An arginine just ahead of the HExxH metal-binding motif is the landmark of this site on a metallopeptidase family protein from Bacillota. A small helical binder was modelled against it. Every structure and every effect on binding described here came from computation rather than experiment.

Target sequence: MMLSIERVNQLLDEAVEDYPPQLLRQLTGGIVLLEDTVPDPDAGAEVYVLGEYCWDGLGRYIRLYYGSFAAVLSQEPEEVWAEELRRTLRHELTHHVEGLAGERSLERRDARQLEAFRSAGAYPPGGAGEEA

Starting binder: SEIEKYLKELDEELKNAKSAEEFIEIAEEAFKKVESKETLEKYLDIILEKVPNEELAFRLLLAFLRIFNKNDYPDYYMNEVLGYFKAKLDKFQ

Predicted structure:
Amino acid sequence: MMLSIERVNQLLDEAVEDYPPQLLRQLTGGIVLLEDTVPDPDAGAEVYVLGEYCWDGLGRYIRLYYGSFAAVLSQEPEEVWAEELRRTLRHELTHHVEGLAGERSLERRDARQLEAFRSAGAYPPGGAGEEA
Amino acid sequence: SEIEKYLKELDEELKNAKSAEEFIEIAEEAFKKVESKETLEKYLDIILEKVPNEELAFRLLLAFLRIFNKNDYPDYYMNEVLGYFKAKLDKFQ
């Protein structure tokens, strides 16, 4: 079934509530659900980017792409949409937690935000589409 | 019981860990062997009791998130883990 962007945003809000507020407070740009459909440039037209973790001059934030979810899940029941939202959010928040955990691997995330998101294999699976 | 013996062994291994890295490895390996909700709750009690600060709490949470990202677990596993971390992190405030 095709869920509306409003319904998907409600499912996202529910998923976010599961996480410790201490983790979310440092995500200063928040979690944003965008209408966009974002094809994966490295995997061809049938693979979509569901979300990304960003850290730049605007702060730390997560973008989720409603159009990409719809492109992948339009024939699936609502609980599959909810499960995929939770998986995507978990992957993006894993990148954020790397910073909170003080890991040295995160020293390069400013320069590698988009690159790691699209790079094969060597970096954590938390970039949406990179793990799919 | 067999579960009590397992949890006692885990408690001793965690007490004897020589570094944060070893502590996290012990917790990860034990988590992979958890097969029930009751065992999961007792496991989380033992592990999080020994976490002394926010830094180790986030390092441990990262380890669990990576496990969930790579493996299929029943939904209640993640719900329990996140709930325990909420409670633990609140105690540091």

That arginine, the target's Arg90, met Leu65, Phe68 and Asn69 from the binder's fourth helix and Met78 from its fifth. The fourth helix continued past the target's Thr94, Val97 and Glu98 towards Ala101, while the fifth covered target residues Glu17 to Gln22. Each variant was compared with the template, the best design up to that point, and every change was made in the binder.

Glutamate in place of Arg59 gave a large loss of predicted affinity. The arginine had packed on the target's Ala101, and the variant had no reliable pose. So modest a contact hardly explains the loss, although an added negative charge may have been unwelcome near the target's Glu98 and Glu103.

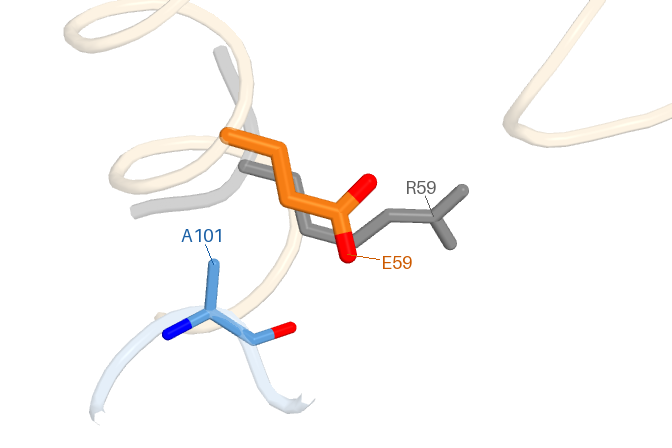
Glutamate in place of Arg59, overlaid on the template's pose near Ala101, with the old side chain gray, the new one orange and target residues blue. The close-ups each come from a single predicted structure, whose polar contacts are dashed; the text counts only contacts that most of the models share.

With lysine in place of Asn79 and phenylalanine in place of Leu89, predicted binding was better. The ring kept leucine's contacts with the target's Pro20 and Gln22 and reached Leu23 as well. Asn79 had only grazed the target's Asp18, and the lysine sat near the like charge of its Arg86. Broader nonpolar packing seemed the likelier benefit, but the pose moved and neither change was tried alone. Both were carried into the new template.

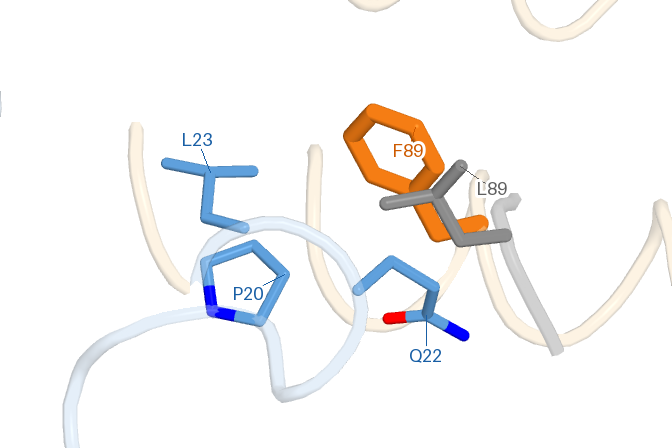
Phenylalanine in place of Leu89, with the target's Pro20, Gln22 and Leu23.

For glutamate in place of Phe68, the prediction was a steep drop in affinity. Phe68 had packed on the target's Arg90 and hydrogen-bonded to it through its own backbone. Glutamate still touched the arginine, but the binder shifted, the hydrogen bond went and no salt bridge replaced it. Opposite charge was apparently a poor substitute for the ring.

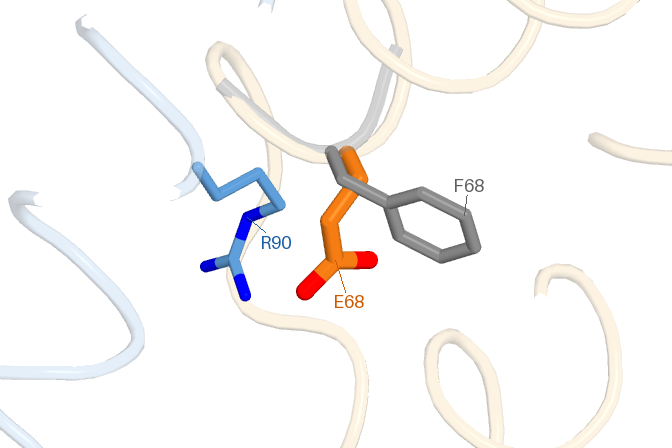
Glutamate in place of Phe68, with the target's Arg90.

Lysine in place of Glu54, together with glycine in place of Asn69, seemed to leave affinity far lower in the model. Glu54 had formed salt bridges with the target's Arg25 and Arg104, whereas lysine found no lasting partner. Glycine hydrogen-bonded to the target's Arg90 and Thr94 through its backbone, but lacked asparagine's packing on Arg90, and the binder's Leu65 slipped off both residues. Either change could have been responsible.

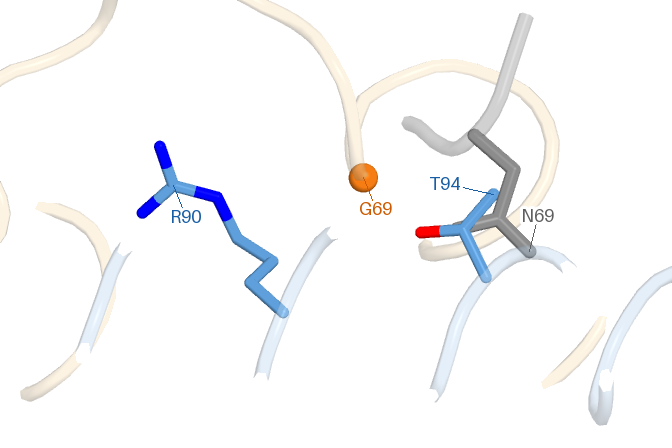
Glycine in place of Asn69, with the target's Arg90 and Thr94.

Bearing isoleucine in place of Phe68 and histidine in place of Phe89, the binder was predicted to bind much less strongly. This removed one phenyl ring from the target's Arg90 and another from its Pro20, Gln22 and Leu23. No dependable pose emerged, so the blame could not be divided.

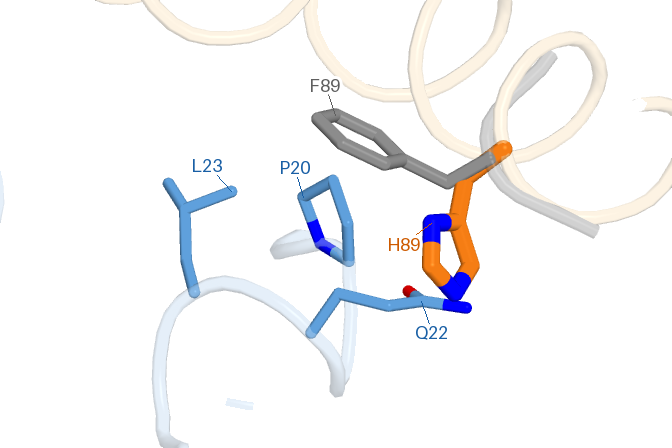
Histidine in place of Phe89, overlaid on the template's pose beside the target's Pro20, Gln22 and Leu23.

The net result of isoleucine in place of Leu62 and proline in place of Lys70 was poorer predicted binding. Position 62 moved from the target's Val97 and Glu98 to Leu100 and Ala101. Proline gained packing and a backbone hydrogen bond at the target's Arg90, where lysine had made no stable contact, but the binder's Leu65 lost that arginine. Both new residues suit helices less well, and either may have displaced the fourth helix.

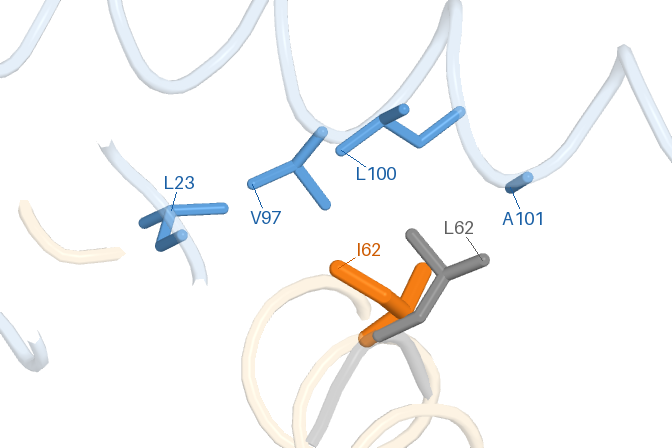
Isoleucine in place of Leu62, with the target's Leu23, Val97, Leu100 and Ala101.

Phenylalanine in place of Glu55, with isoleucine in place of Phe89, gave a loss of predicted affinity. Position 55 exchanged a salt bridge to the target's Arg108 for glancing contact with Leu100, Ala101 and Ser105. Isoleucine kept the target's Pro20 and Gln22 but fell short of Leu23. Each position gave something up, and either could have mattered.

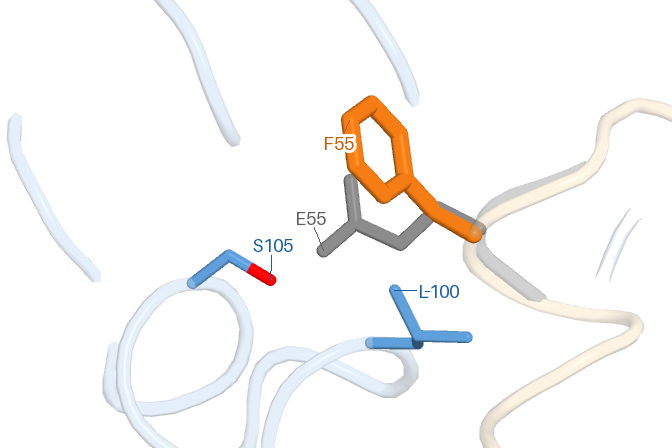
Phenylalanine in place of Glu55, with the target's Leu100 and Ser105.

With arginine in place of Glu55 and histidine in place of Phe89, modelled binding was worse. The bridge to the target's Arg108 disappeared, and the new arginine merely brushed Ala101 and Gly102. Histidine packed on the target's Pro20 and Gln22, adding a backbone hydrogen bond to the latter, but missed Leu23. In the shifted pose the binder's Arg66 gained a salt bridge to Glu103, while Phe68 lost its hydrogen bond to Arg90, leaving no single clear cause.

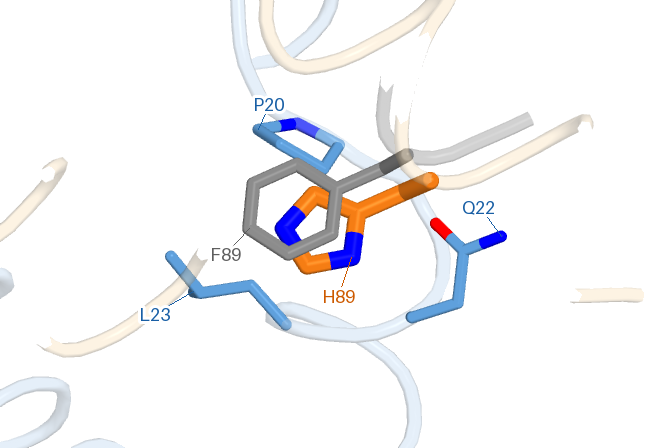
Histidine in place of Phe89, with the target's Pro20, Gln22 and Leu23.

For tyrosine in place of Phe58, the prediction was a gain in affinity. Phenylalanine had packed on the target's Leu23, Val97 and Leu100, while tyrosine lay on Leu100 and Ala101. As the binder resettled, its Arg59 reached the target's Ala101, Leu62 reached Glu103, and Asn69 hydrogen-bonded to His91. The hydroxyl had no evident partner, so it may have helped by steering the ring to a position that seated the helix better. This variant became the template, retaining Lys79 and Phe89.

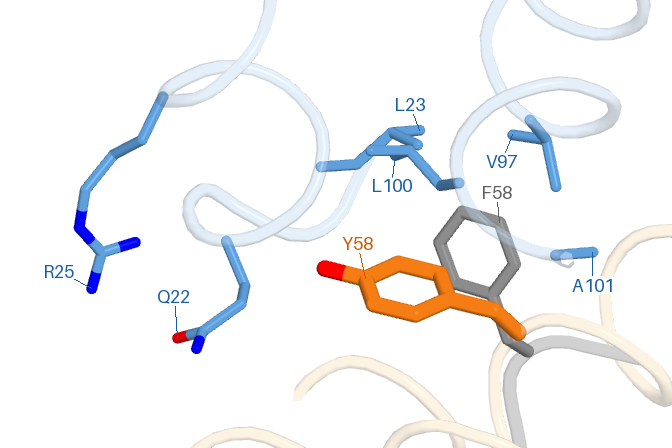
Tyrosine in place of Phe58, with the target's Gln22, Leu23, Arg25, Val97, Leu100 and Ala101.

Isoleucine in place of Phe68, this time alone, appeared to leave predicted affinity lower. Like glutamate, it touched the target's Arg90 without preserving the backbone hydrogen bond, and the binder's Asn69 also lost its bond to His91. Since a side chain affects a backbone bond only indirectly, the phenyl ring probably helped to position this end of the helix.

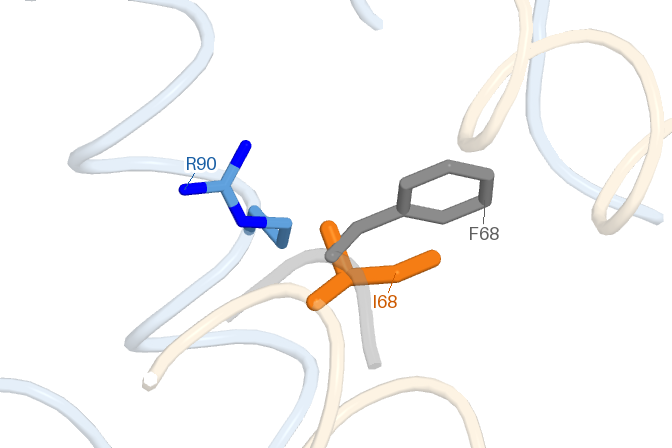
Isoleucine in place of Phe68, with the target's Arg90.

Carrying tryptophan in place of Phe89, the binder was expected to bind about as strongly as before. In this template phenylalanine covered just the target's Pro20 and Gln22, and the larger ring found those same two partners. Its extra surface seemed to add nothing, and phenylalanine stayed.

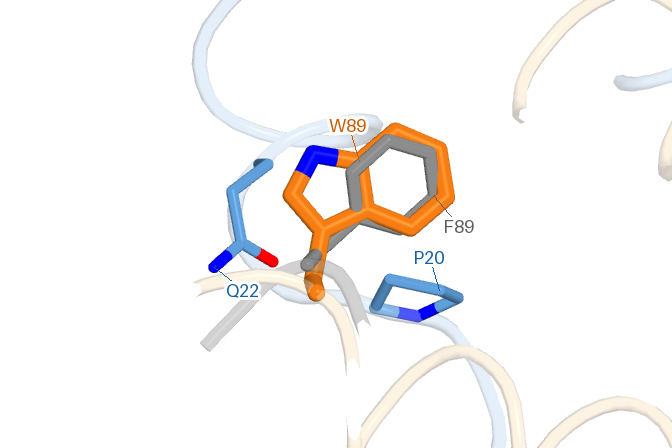
Tryptophan in place of Phe89, with the target's Pro20 and Gln22.

Leucine in place of Arg66 came down to much poorer predicted binding. Arginine had bridged the target's Glu98 and Glu103. Leucine packed on Val97 and Glu98 but could not balance their neighbourhood's negative charge, and the binder's Tyr58 and Arg59 came away from the target. A new salt bridge from the binder's Asp75 to Arg90 did not compensate, suggesting that Arg66 had anchored this stretch of helix.

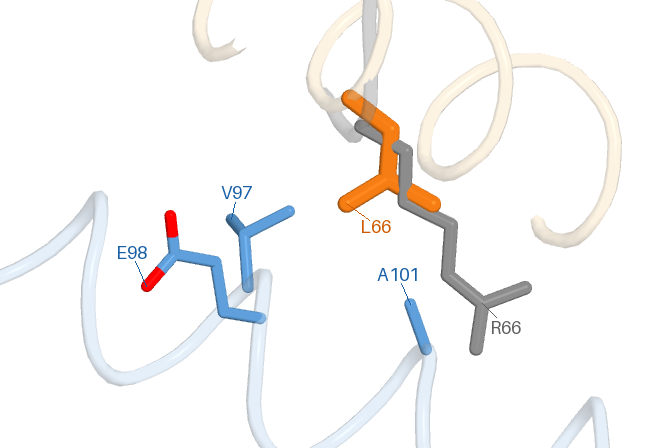
Leucine in place of Arg66, with the target's Val97, Glu98 and Ala101.

Phenylalanine in place of Lys86 brought a large loss of computed affinity. Lysine had laid its chain across the target's Tyr19 and Pro20 and hydrogen-bonded to the backbone of Glu17. The ring, unable to donate that bond, settled on Pro20, Gln22 and Leu23 instead. The binder moved, and its Leu65 left Arg90. This spot seemed to need a long nonpolar chain with a polar tip.

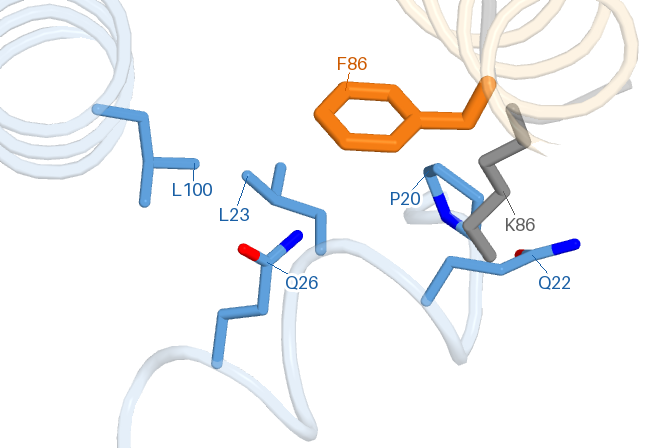
Phenylalanine in place of Lys86, with the target's Pro20, Gln22, Leu23, Gln26 and Leu100.

With asparagine in place of Leu65 and methionine in place of Asn69, predicted binding was far worse. Leucine had packed on the target's Arg90, Thr94 and Val97, and Asn69 had hydrogen-bonded to Arg90, His91 and Thr94. The pair put a polar group on a packing surface and removed the amide from a polar network. The model could no longer place the binder with confidence, and either change might have sufficed.

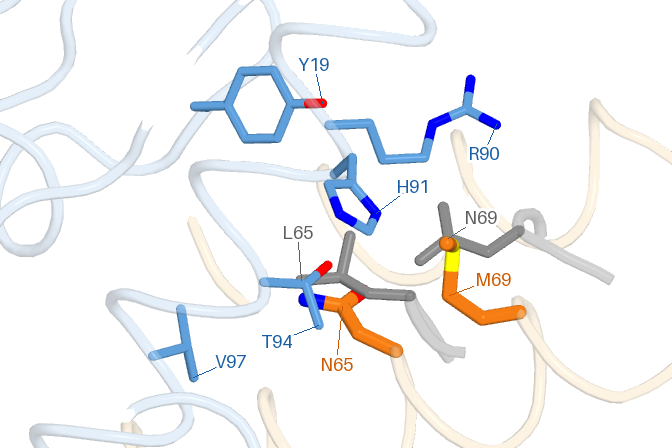
Asparagine in place of Leu65 and methionine in place of Asn69, with the target's Tyr19, Arg90, His91, Thr94 and Val97.

For valine in place of Leu65, the forecast was a severe loss of affinity. Again there was no trustworthy pose. Valine is nonpolar, but shorter and branched next to the backbone, so spanning the target's Arg90, Thr94 and Val97 probably required leucine's reach and shape too.

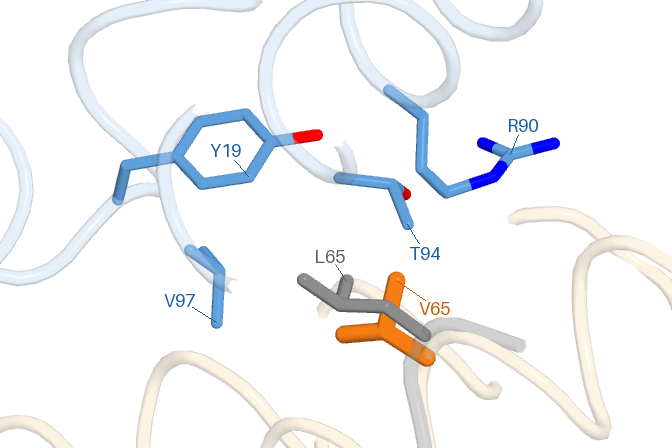
Valine in place of Leu65, with the target's Tyr19, Arg90, Thr94 and Val97.

Tyrosine in place of Leu62 seemed to leave predicted affinity roughly where it was. Leucine had touched the target's Val97, Glu98 and Glu103, whereas the ring lay on Thr94 and Glu98, and the binder's Arg66 lost its bridge to Glu98. The new packing may have offset those losses, and the template kept its leucine.

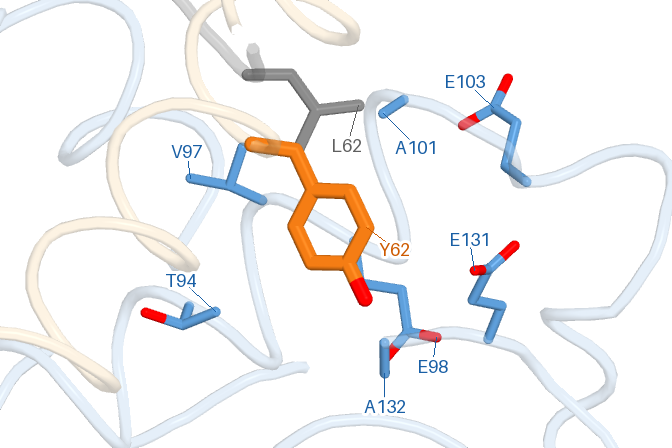
Tyrosine in place of Leu62, with the target's Thr94, Val97, Glu98, Ala101, Glu103, Glu131 and Ala132.

The best design overall carried tyrosine in place of Phe58, lysine in place of Asn79 and phenylalanine in place of Leu89. Its interface was modelled with confidence, and its predicted binding was far better than that of the starting binder.

Final binder: SEIEKYLKELDEELKNAKSAEEFIEIAEEAFKKVESKETLEKYLDIILEKVPNEELAYRLLLAFLRIFNKNDYPDYYMKEVLGYFKAKFDKFQ

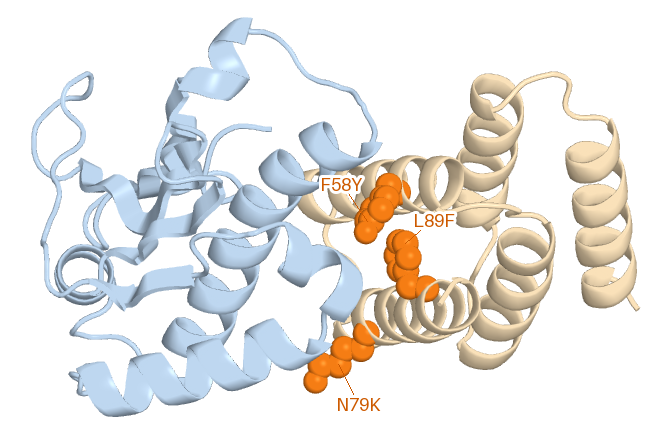
The final complex, with the target pale blue, the binder pale orange and the side chains that differ from the start shown as orange spheres.

Taken together, the predictions favored a close fit around the target's Arg90, with binder Leu65 extending to Thr94 and Val97, an aromatic ring at 68, and probably the hydrogen-bonding amide of Asn69, which was never changed alone. Further along that helix, they favored arginine at 66 facing the target's Glu98 and Glu103, arginine retained at 59, and tyrosine at 58 over Leu100 and Ala101. Position 62 accepted leucine or tyrosine. On the fifth helix, they favored Lys86 reaching the backbone of the target's Glu17, with phenylalanine or tryptophan at 89 over Pro20 and Gln22. What they argued against was glutamate at 59 or 68, a shorter side chain at 65, and trading the charged ends of Arg66 or Lys86 for hydrophobic bulk.